Side-chain replacements in a nanobody designed against Holliday junction resolvase

Target, Holliday junction resolvase: MPIKTYHKGARAERELIHFLNARGFSCVRSASSGGYMYPVDVVAMKKDVILTFEIKSWAKKPKLDKSKMARFKEWSANAGAFPFLAWYNENRWRFLTLKQAEENQYEDENWMSLDNLISVFGV

Starting nanobody, numbered sequentially rather than by an antibody scheme: QVQLQESGGGSVQAGGSLKLSCAASGRNITVLLMGWFRQAPGQDREFVATITWDGITDYADSVKGRFTISRDNAKNTGYLQMNSLKPEDTAVYYCAAFVIEYGDPEGLRLYWGQGTQVTVSS

Computed backbone of the complex, before any changes:
């Protein structure tokens, strides 16, 4: 019997990618989940827009540790990307900008919905 | 450095109208999304309306048909026209905006205004 919590992250990444693909983004997944060489889980690209995602699909509200944040920030800045911490829980996506994660602003009202993300970037 | 200033709040009788403004200030800024949220005493902050840079709007069901959001991109200012106000619209209204400075995507973040009181009496 598969352990649902172990596979939850890979399924969540595929679902986000499918949703973004349907809205005109081209997406790339990291070959290894957030290793030193590839500190970004998903890169989504549309003409003139690059989004980067660190994806967490666990029940507890995530926080990025400092070393992961630094690598994610550097990679995203080099690419000119908009970086997000993406949280999948309770059958919904929420997105916190990397800047707010750096400022420790994890309050619920600071998280953007998938619909808002698409409204800003998907047109 | 980026600041959001709300204005236009106040007291009005039920059925009346108010127009809120939110001016974003900062050096070389782009406001990608602007909107209003509201918070009544003892309640969580709730979504009211948003508008994107290119004019795509979204509204909470409770305000559809009564409230209209708009923006003037040259002034980095958003407006919320509130008509047919009800006592249950009483709250502190907070402007919120996703802003970048100098075209720097890594610096994107959500800013909040300090809030403006709207009071609707019977």
């Amino acid at each position: 019997m598969p352990i649902k919590t172990y596979h939850k992250g890979a399924r969540a990444e595929r679902e986000l990618i499918h949703f973004l693909n349907a809205r005109g983004f081209s997406c790339v997944r990291s070959a290894s989940s957030g290793g030193y060489m590839y500190p970004v889980d998903v890169v989504a690209m549309k003409k003139d827009v690059i989004l980067t995602f660190e994806i967490k699909s666990w029940a507890k509200k995530p926080k990025l540790d400092k070393s992961k944040m630094a690598r994610f920030k550097e990679w995203s800045a080099n690419a000119g990307a908009f970086p997000f911490l993406a949280w999948y829980n309770e059958n919904r996506w929420r997105f916190l900008t990397l800047k707010q994660a750096e400022e420790n602003q994890y309050e619920d009202e600071n998280w953007m919905s998938l619909d808002n993300l698409i409204s800003v970037f998907g047109v | 450095q980026v600041q959001l200033q709300e204005s236009g709040g106040g007291s009005v009788q039920a059925g009346g109208s108010l127009k809120l403004s939110c001016a974003a200030s900062g050096r070389n800024i782009t406001v990608l999304l602007m909107g209003w949220f509201r918070q009544a005493p003892g309640q969580d902050r709730e979504f009211v309306a948003t508008i994107t840079w290119d004019g795509i709007t979204d509204y909470a069901d409770s305000v559809k048909g009564r409230f209209t959001i708009s923006r003037d991109n040259a002034k980095n200012t958003g407006y919320l026209q509130m008509n047919s106000l009800k006592p249950e619209d009483t709250a502190v209204y907070y402007c919120a905006a996703f802003v970048i400075e100098y075209g720097d995507p890594e610096g994107l973040r959500l800013y909040w205004g300090q809030g403006t009181q709207v009071t609707v009496s019977s």

All structures and changes in binding described here are computational predictions, unconfirmed by measurement.

1. The nanobody replacements D54S and R109L have a strongly negative predicted effect. In the parent, CDR3 residue Arg109 lies against the target's Lys99, Gln100 and Glu103, forming a salt bridge with Glu103 and a hydrogen bond with Gln105. Leucine can make neither bond, and the mutant cannot be placed reliably on the target. Since Asp54 in CDR2 has no consistent contact, the missing arginine is the likelier cause, although the replacements are not separated.

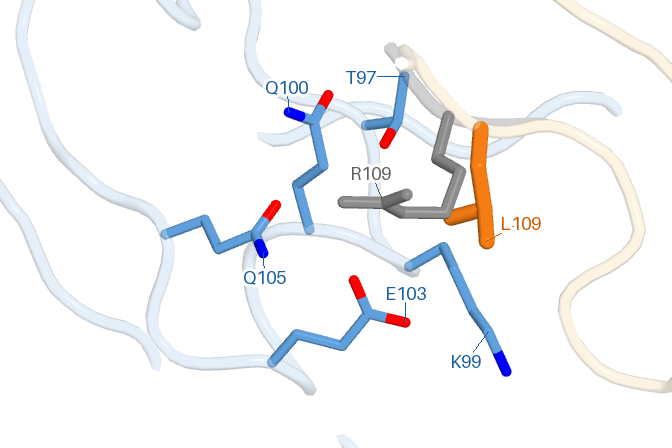
R109L near target Thr97, Lys99, Gln100, Glu103 and Gln105, with the mutant overlaid on the parent's pose, the old side chain gray, the new one orange and target residues blue. These views use one predicted model apiece and draw its polar contacts as dashes; the discussion ignores those that don't recur across predictions.

2. L32W, in CDR1, is predicted to impair binding. The parent's Leu32 rests on a hydrophobic patch formed by target Val120 and Phe121. Tryptophan is also hydrophobic, but the mutant has no dependable binding geometry, perhaps because the broad, rigid indole fits this spot poorly.

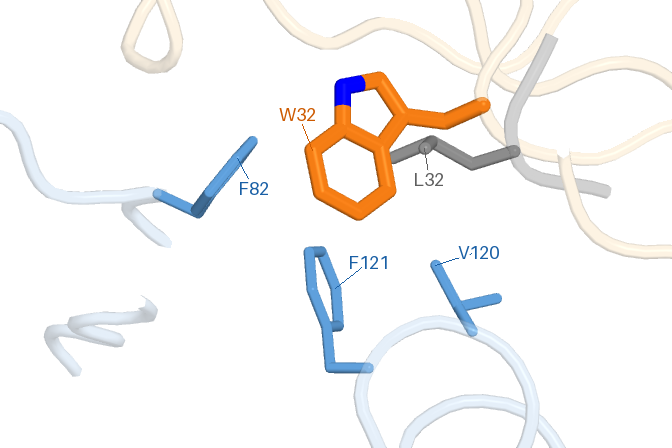
L32W beside target Phe82, Val120 and Phe121.

3. T52S, in CDR2, is computed to be highly unfavorable. Thr52 sits against the target's Ser119, and serine keeps its hydroxyl while dropping a methyl group. The mutant's position on the target becomes uncertain, and the known contact does not explain so large a response to so small a change.

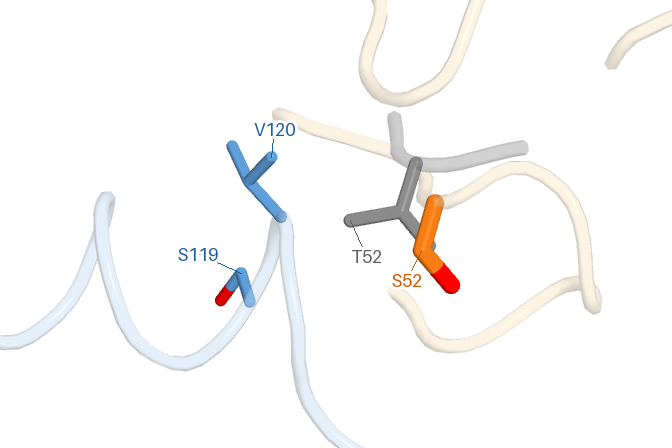
T52S beside target Ser119 and Val120.

4. Combining I56N, P105L and L108R is predicted to be severely damaging. In the parent, Ile56 of CDR2 only grazes target Ser119, while Pro105 of CDR3 lies on target Phe82. Its neighbor Leu108 nestles against the target's Phe82, Phe84 and Thr97, with a backbone hydrogen bond to Thr97. No reliable complex emerges. Putting a charge on this aromatic surface and releasing proline's constraint on the loop are both plausible causes.

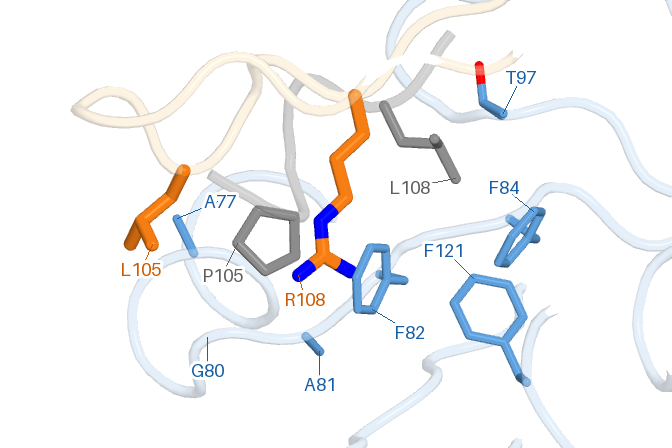
L108R and P105L, overlaid on the parent's pose, near target residues including Ala81, Phe82, Phe84 and Thr97.

5. For R109N alone, the predicted effect is strongly negative, and the binding arrangement is left unresolved. Asparagine can form hydrogen bonds, but it is neutral and much shorter than the arginine that reaches target Glu103 and Gln105. Polarity alone therefore seems insufficient, and this single replacement supports the suspicion raised by mutant 1 that length and positive charge matter here.

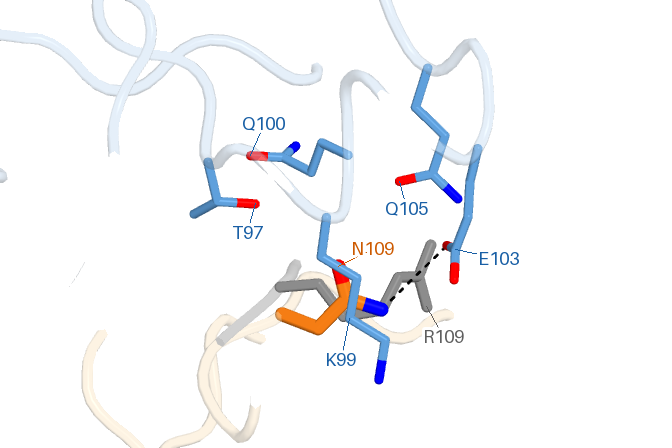
R109N beside target Thr97, Lys99, Gln100, Glu103 and Gln105.

6. L32M, P105I and L110Y together are predicted to impair binding greatly. They alter the leucine on target Val120 and Phe121, the proline on target Phe82, and the CDR3 leucine that touches target Asn110 and hydrogen-bonds through its backbone to target Gln100. All remain broadly hydrophobic, yet the mutant finds no well-defined placement. Shape may matter as much as hydrophobicity, though no single replacement can be blamed.

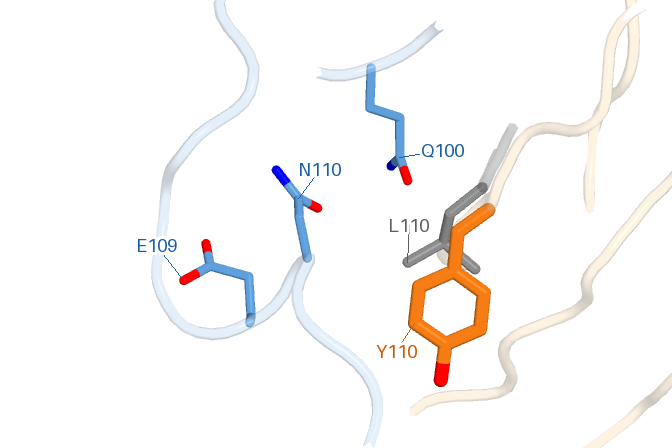
L110Y beside target Gln100, Glu109 and Asn110.

7. The pair T50V and G107H is computed to be very unfavorable. Both sites are marginal in the parent, with Thr50 of CDR2 brushing target Asn116 and Gly107 of CDR3 brushing target Lys99. Such faint contacts do not explain why the mutant lacks a trustworthy model of the complex. An effect on the nanobody's own loop conformations is possible.

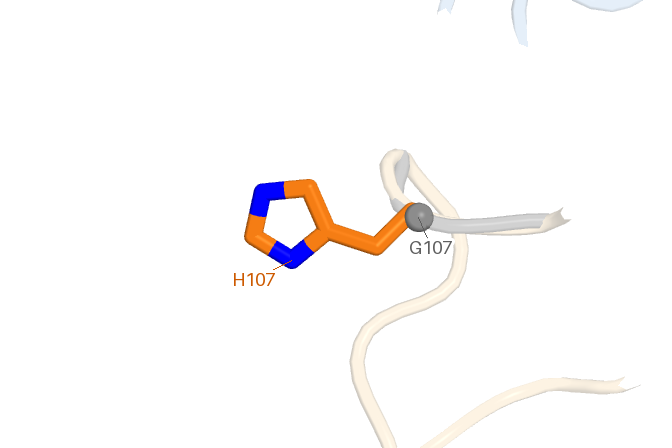
G107H, with no target residue near enough to be drawn.

8. A large negative effect is predicted for the CDR3 replacements E106L, R109Y and L110Y. They remove the salt bridges from Glu106 to target Lys73 and from Arg109 to target Glu103, and put a ring where Leu110 meets target Asn110. The mutant's orientation cannot be established. Given mutant 5, losing Arg109 could suffice, so little is learned about the other positions. The starting nanobody remains the parent.

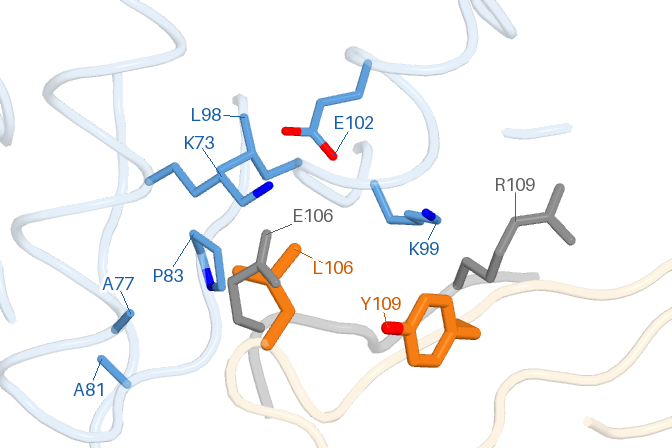
E106L and R109Y near target residues including Lys73, Ala77, Pro83, Lys99 and Glu102.

9. F98L, in CDR3, is predicted to improve binding greatly. Phe98 contacts the target's Thr97 and Met112, whereas Leu98 keeps Met112, leaves Thr97 and reaches Val120. The smaller, more flexible side chain may settle among these nonpolar groups more easily than a flat ring does. As the only replacement, it accounts for the gain, and this mutant becomes the parent.

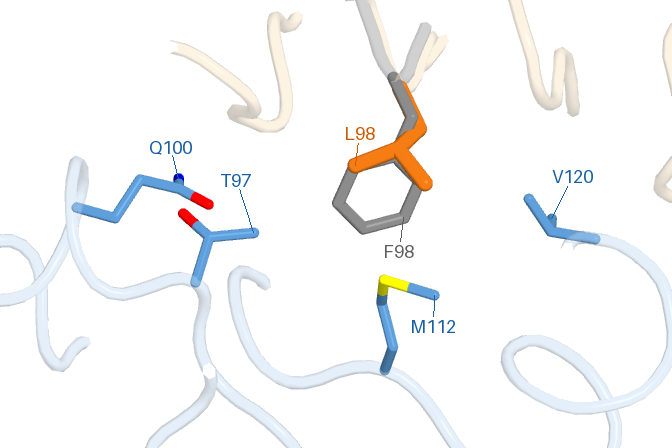
F98L beside target Thr97, Gln100, Met112 and Val120.

10. T52S, G103N and E106L are together predicted to be advantageous, and all are carried forward. Leu106 gives up the salt bridge to target Lys73 but still lies against that residue and adds target Ala77 and Pro83, suggesting that the site suits a nonpolar group. Where the parent's Thr52 touches target Ser119 and Val120, Ser52 keeps Ser119 and hydrogen-bonds to its backbone. Position 103 in CDR3 has no persistent contact before or after. Elsewhere, Ile56 settles onto target Ser119, while Leu98 loses target Val120 and Pro105 loses target Gly80. Credit cannot be apportioned, but the contrast with mutant 3 suggests that the effect of T52S depends on the surrounding sequence.

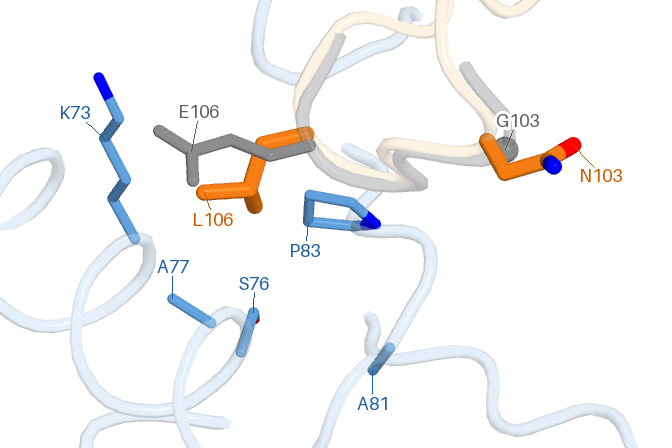
E106L and G103N with target Lys73, Ser76, Ala77, Ala81 and Pro83.

11. D54K with L108Y is predicted to be highly damaging. Asp54, which in this parent touches target Val123, gives way to a lysine that contacts target Asp48 instead. Tyr108 hydrogen-bonds to the backbone of target Phe82 and Pro83, but loses Leu108's contact with Phe84 and its backbone bond to Thr97. The new bonds may be poor compensation for the leucine's fit. Nanobody Asp58 also moves away from the like-charged target Asp115, without rescuing the mutant.

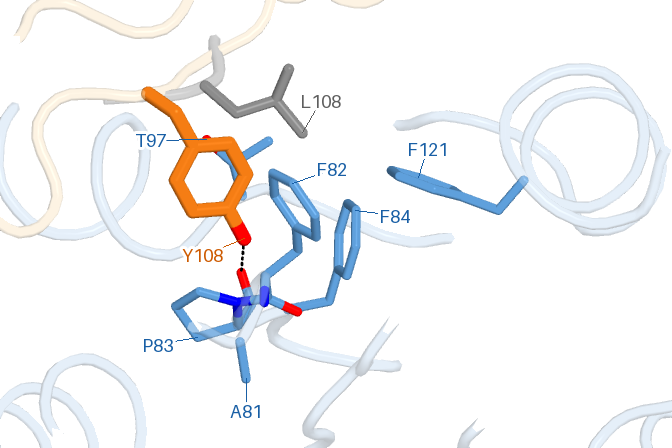
L108Y beside target Ala81, Phe82, Pro83, Phe84, Thr97 and Phe121.

12. L108F and L110I have a strongly negative predicted effect. Both parental leucines make backbone hydrogen bonds, Leu108 to target Thr97 and Leu110 to target Gln100, and the mutant yields no credible binding mode. A larger ring at 108, or branching close to the backbone at 110, might disturb the alignment of this stretch of CDR3.

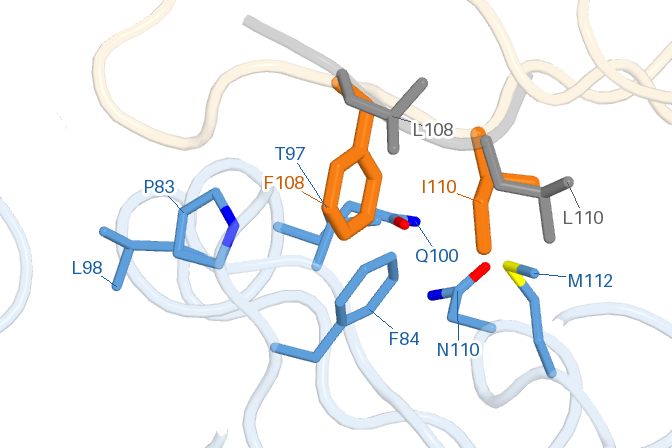
L108F and L110I, overlaid on the parent's pose, near target residues including Phe84, Thr97, Gln100 and Asn110.

13. The set S52G, I56V and G107L is computed to be unfavorable. Shortening the CDR2 side chains removes their contacts with target Ser119, including the hydrogen bond from Ser52. Leu107 makes fuller contact with target Lys99 than glycine does, Leu98 regains target Val120, and Asp58 leaves the vicinity of target Asp115. These apparent gains seem not to offset the lost hold on Ser119.

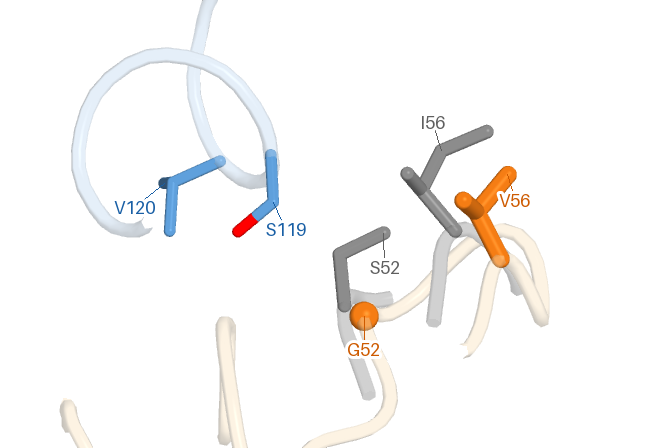
S52G and I56V beside target Ser119 and Val120.

14. D54P and G107N are jointly predicted to improve binding, and this mutant becomes the parent. Their own contacts change little: Pro54 touches target Val123 as aspartate does, and Asn107, like glycine, only skims target Lys99. Nearby, however, Ser52 and Trp53 of CDR2 now lie against target Val120, and Trp53 hydrogen-bonds to its backbone. Proline may hold the loop in a suitable shape while removing a charge beside a valine, although its contribution is not isolated.

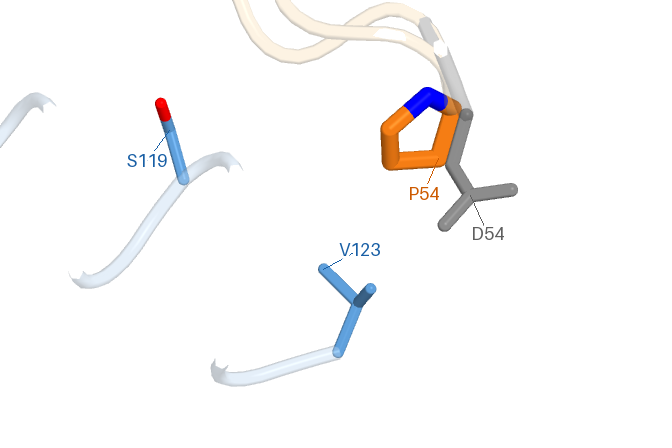
D54P beside target Ser119 and Val123.

15. I56T, P105L and N107Q are computed to be strongly unfavorable in combination. Thr56 preserves the contact with target Ser119, and Gln107 engages target Lys99 more fully than asparagine. The clear loss is at 105, where proline rests on target Ala81 and Phe82 but leucine scarcely reaches Phe82. Together with mutants 4 and 6, this suggests a role for the proline ring, though it is never replaced alone.

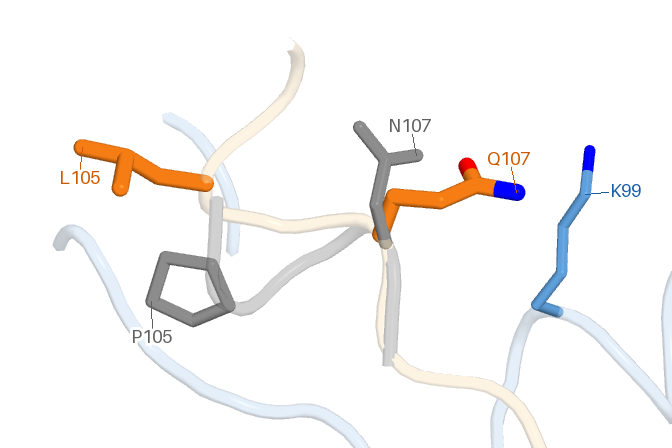
P105L and N107Q with target Lys99, the parent overlaid on the mutant's pose.

16. For L33G, S52Q and L106M, the predicted effect is strongly negative. Glycine abolishes the contacts of CDR1 residue Leu33 with target Asn116 and Val120. Gln52 still touches target Ser119 and Val120 but lacks serine's hydrogen bond, and Trp53 loses its hold on target Val120 and Val123. Met106 keeps leucine's partners and adds target Ser76, while Leu98 gains target Val120 and Leu108 gains target Phe121. The damage therefore probably arises in CDR1 and CDR2.

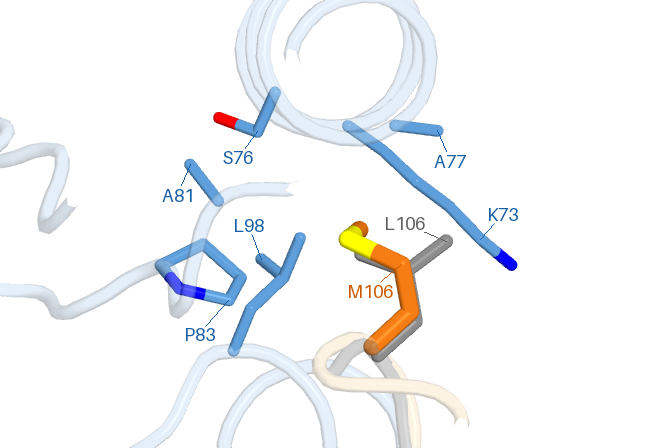
L106M beside target Lys73, Ser76, Ala77, Ala81, Pro83 and Leu98.

17. L32F, I100V and L108F are predicted to impair binding severely. Phe32 extends from target Val120 to Phe82 and Phe121, and Phe108 also adds those aromatic residues while keeping leucine's interactions with target Phe84 and Thr97. Meanwhile, the shorter Val100 in CDR3 nearly loses the contact that Ile100 makes with target Phe82, and Ser52 slips off target Val120. The new rings may crowd the same patch, so touching more residues need not mean a better fit.

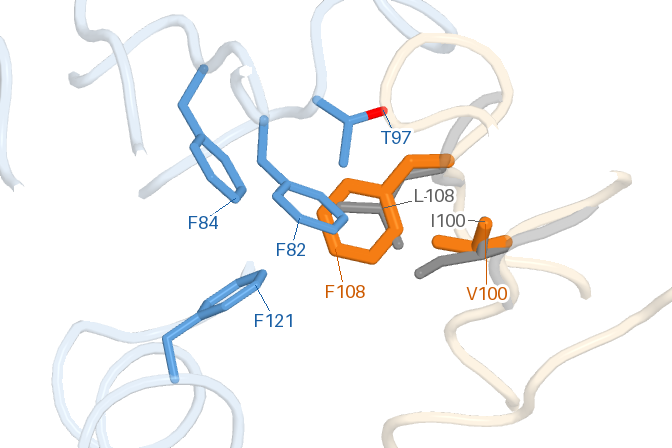
L108F and I100V beside target Phe82, Phe84, Thr97 and Phe121.

The best design is mutant 14, which carries T52S, D54P, F98L, G103N, E106L and G107N. Its interface is modelled with confidence, and it is predicted to bind far better than the starting nanobody.

Final nanobody: QVQLQESGGGSVQAGGSLKLSCAASGRNITVLLMGWFRQAPGQDREFVATISWPGITDYADSVKGRFTISRDNAKNTGYLQMNSLKPEDTAVYYCAALVIEYNDPLNLRLYWGQGTQVTVSS

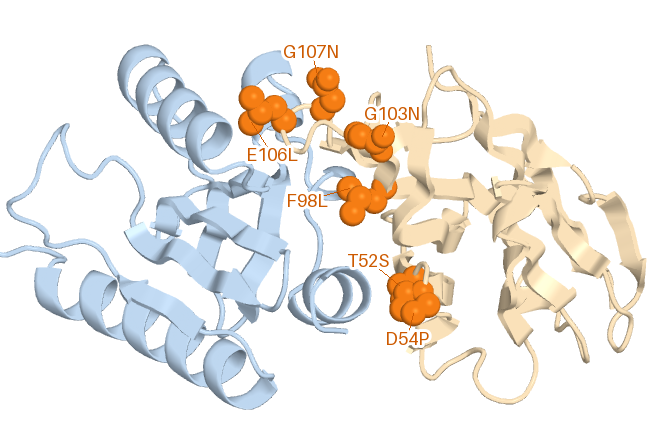
The final complex, with the target pale blue, the nanobody pale orange and side chains that differ from the start shown as orange spheres.

Against this target, the predictions favor moderately sized nonpolar side chains in CDR3: Leu98 on target Met112, Ile100 and Pro105 on target Phe82, Leu106 on target Lys73, Ala77 and Pro83, and Leu108 on target Phe84 and Thr97. Beside them, a long, positively charged side chain is favored at 109, where arginine reaches target Glu103 and Gln105. The backbones of Leu108 and Leu110 bond to target Thr97 and Gln100, and the unvaried framework residue Trp112 meets target Glu109 and Asn110.

Along the target's stretch from Asn116 to Val123, the predictions favor leucines at nanobody positions 32 and 33, a small hydroxyl-bearing residue at 52, and Trp53, Pro54 and Ile56 to cover the surface. Serine at 52 is favored only alongside other replacements.

The predictions argue against aromatic rings at nanobody positions 32, 98, 108 and 110, against losing Arg109 or Pro105, and against trimming positions 33 and 52 to glycine. The evidence is most direct at 32, 98 and 109, where single replacements support it, and elsewhere rests on combined changes.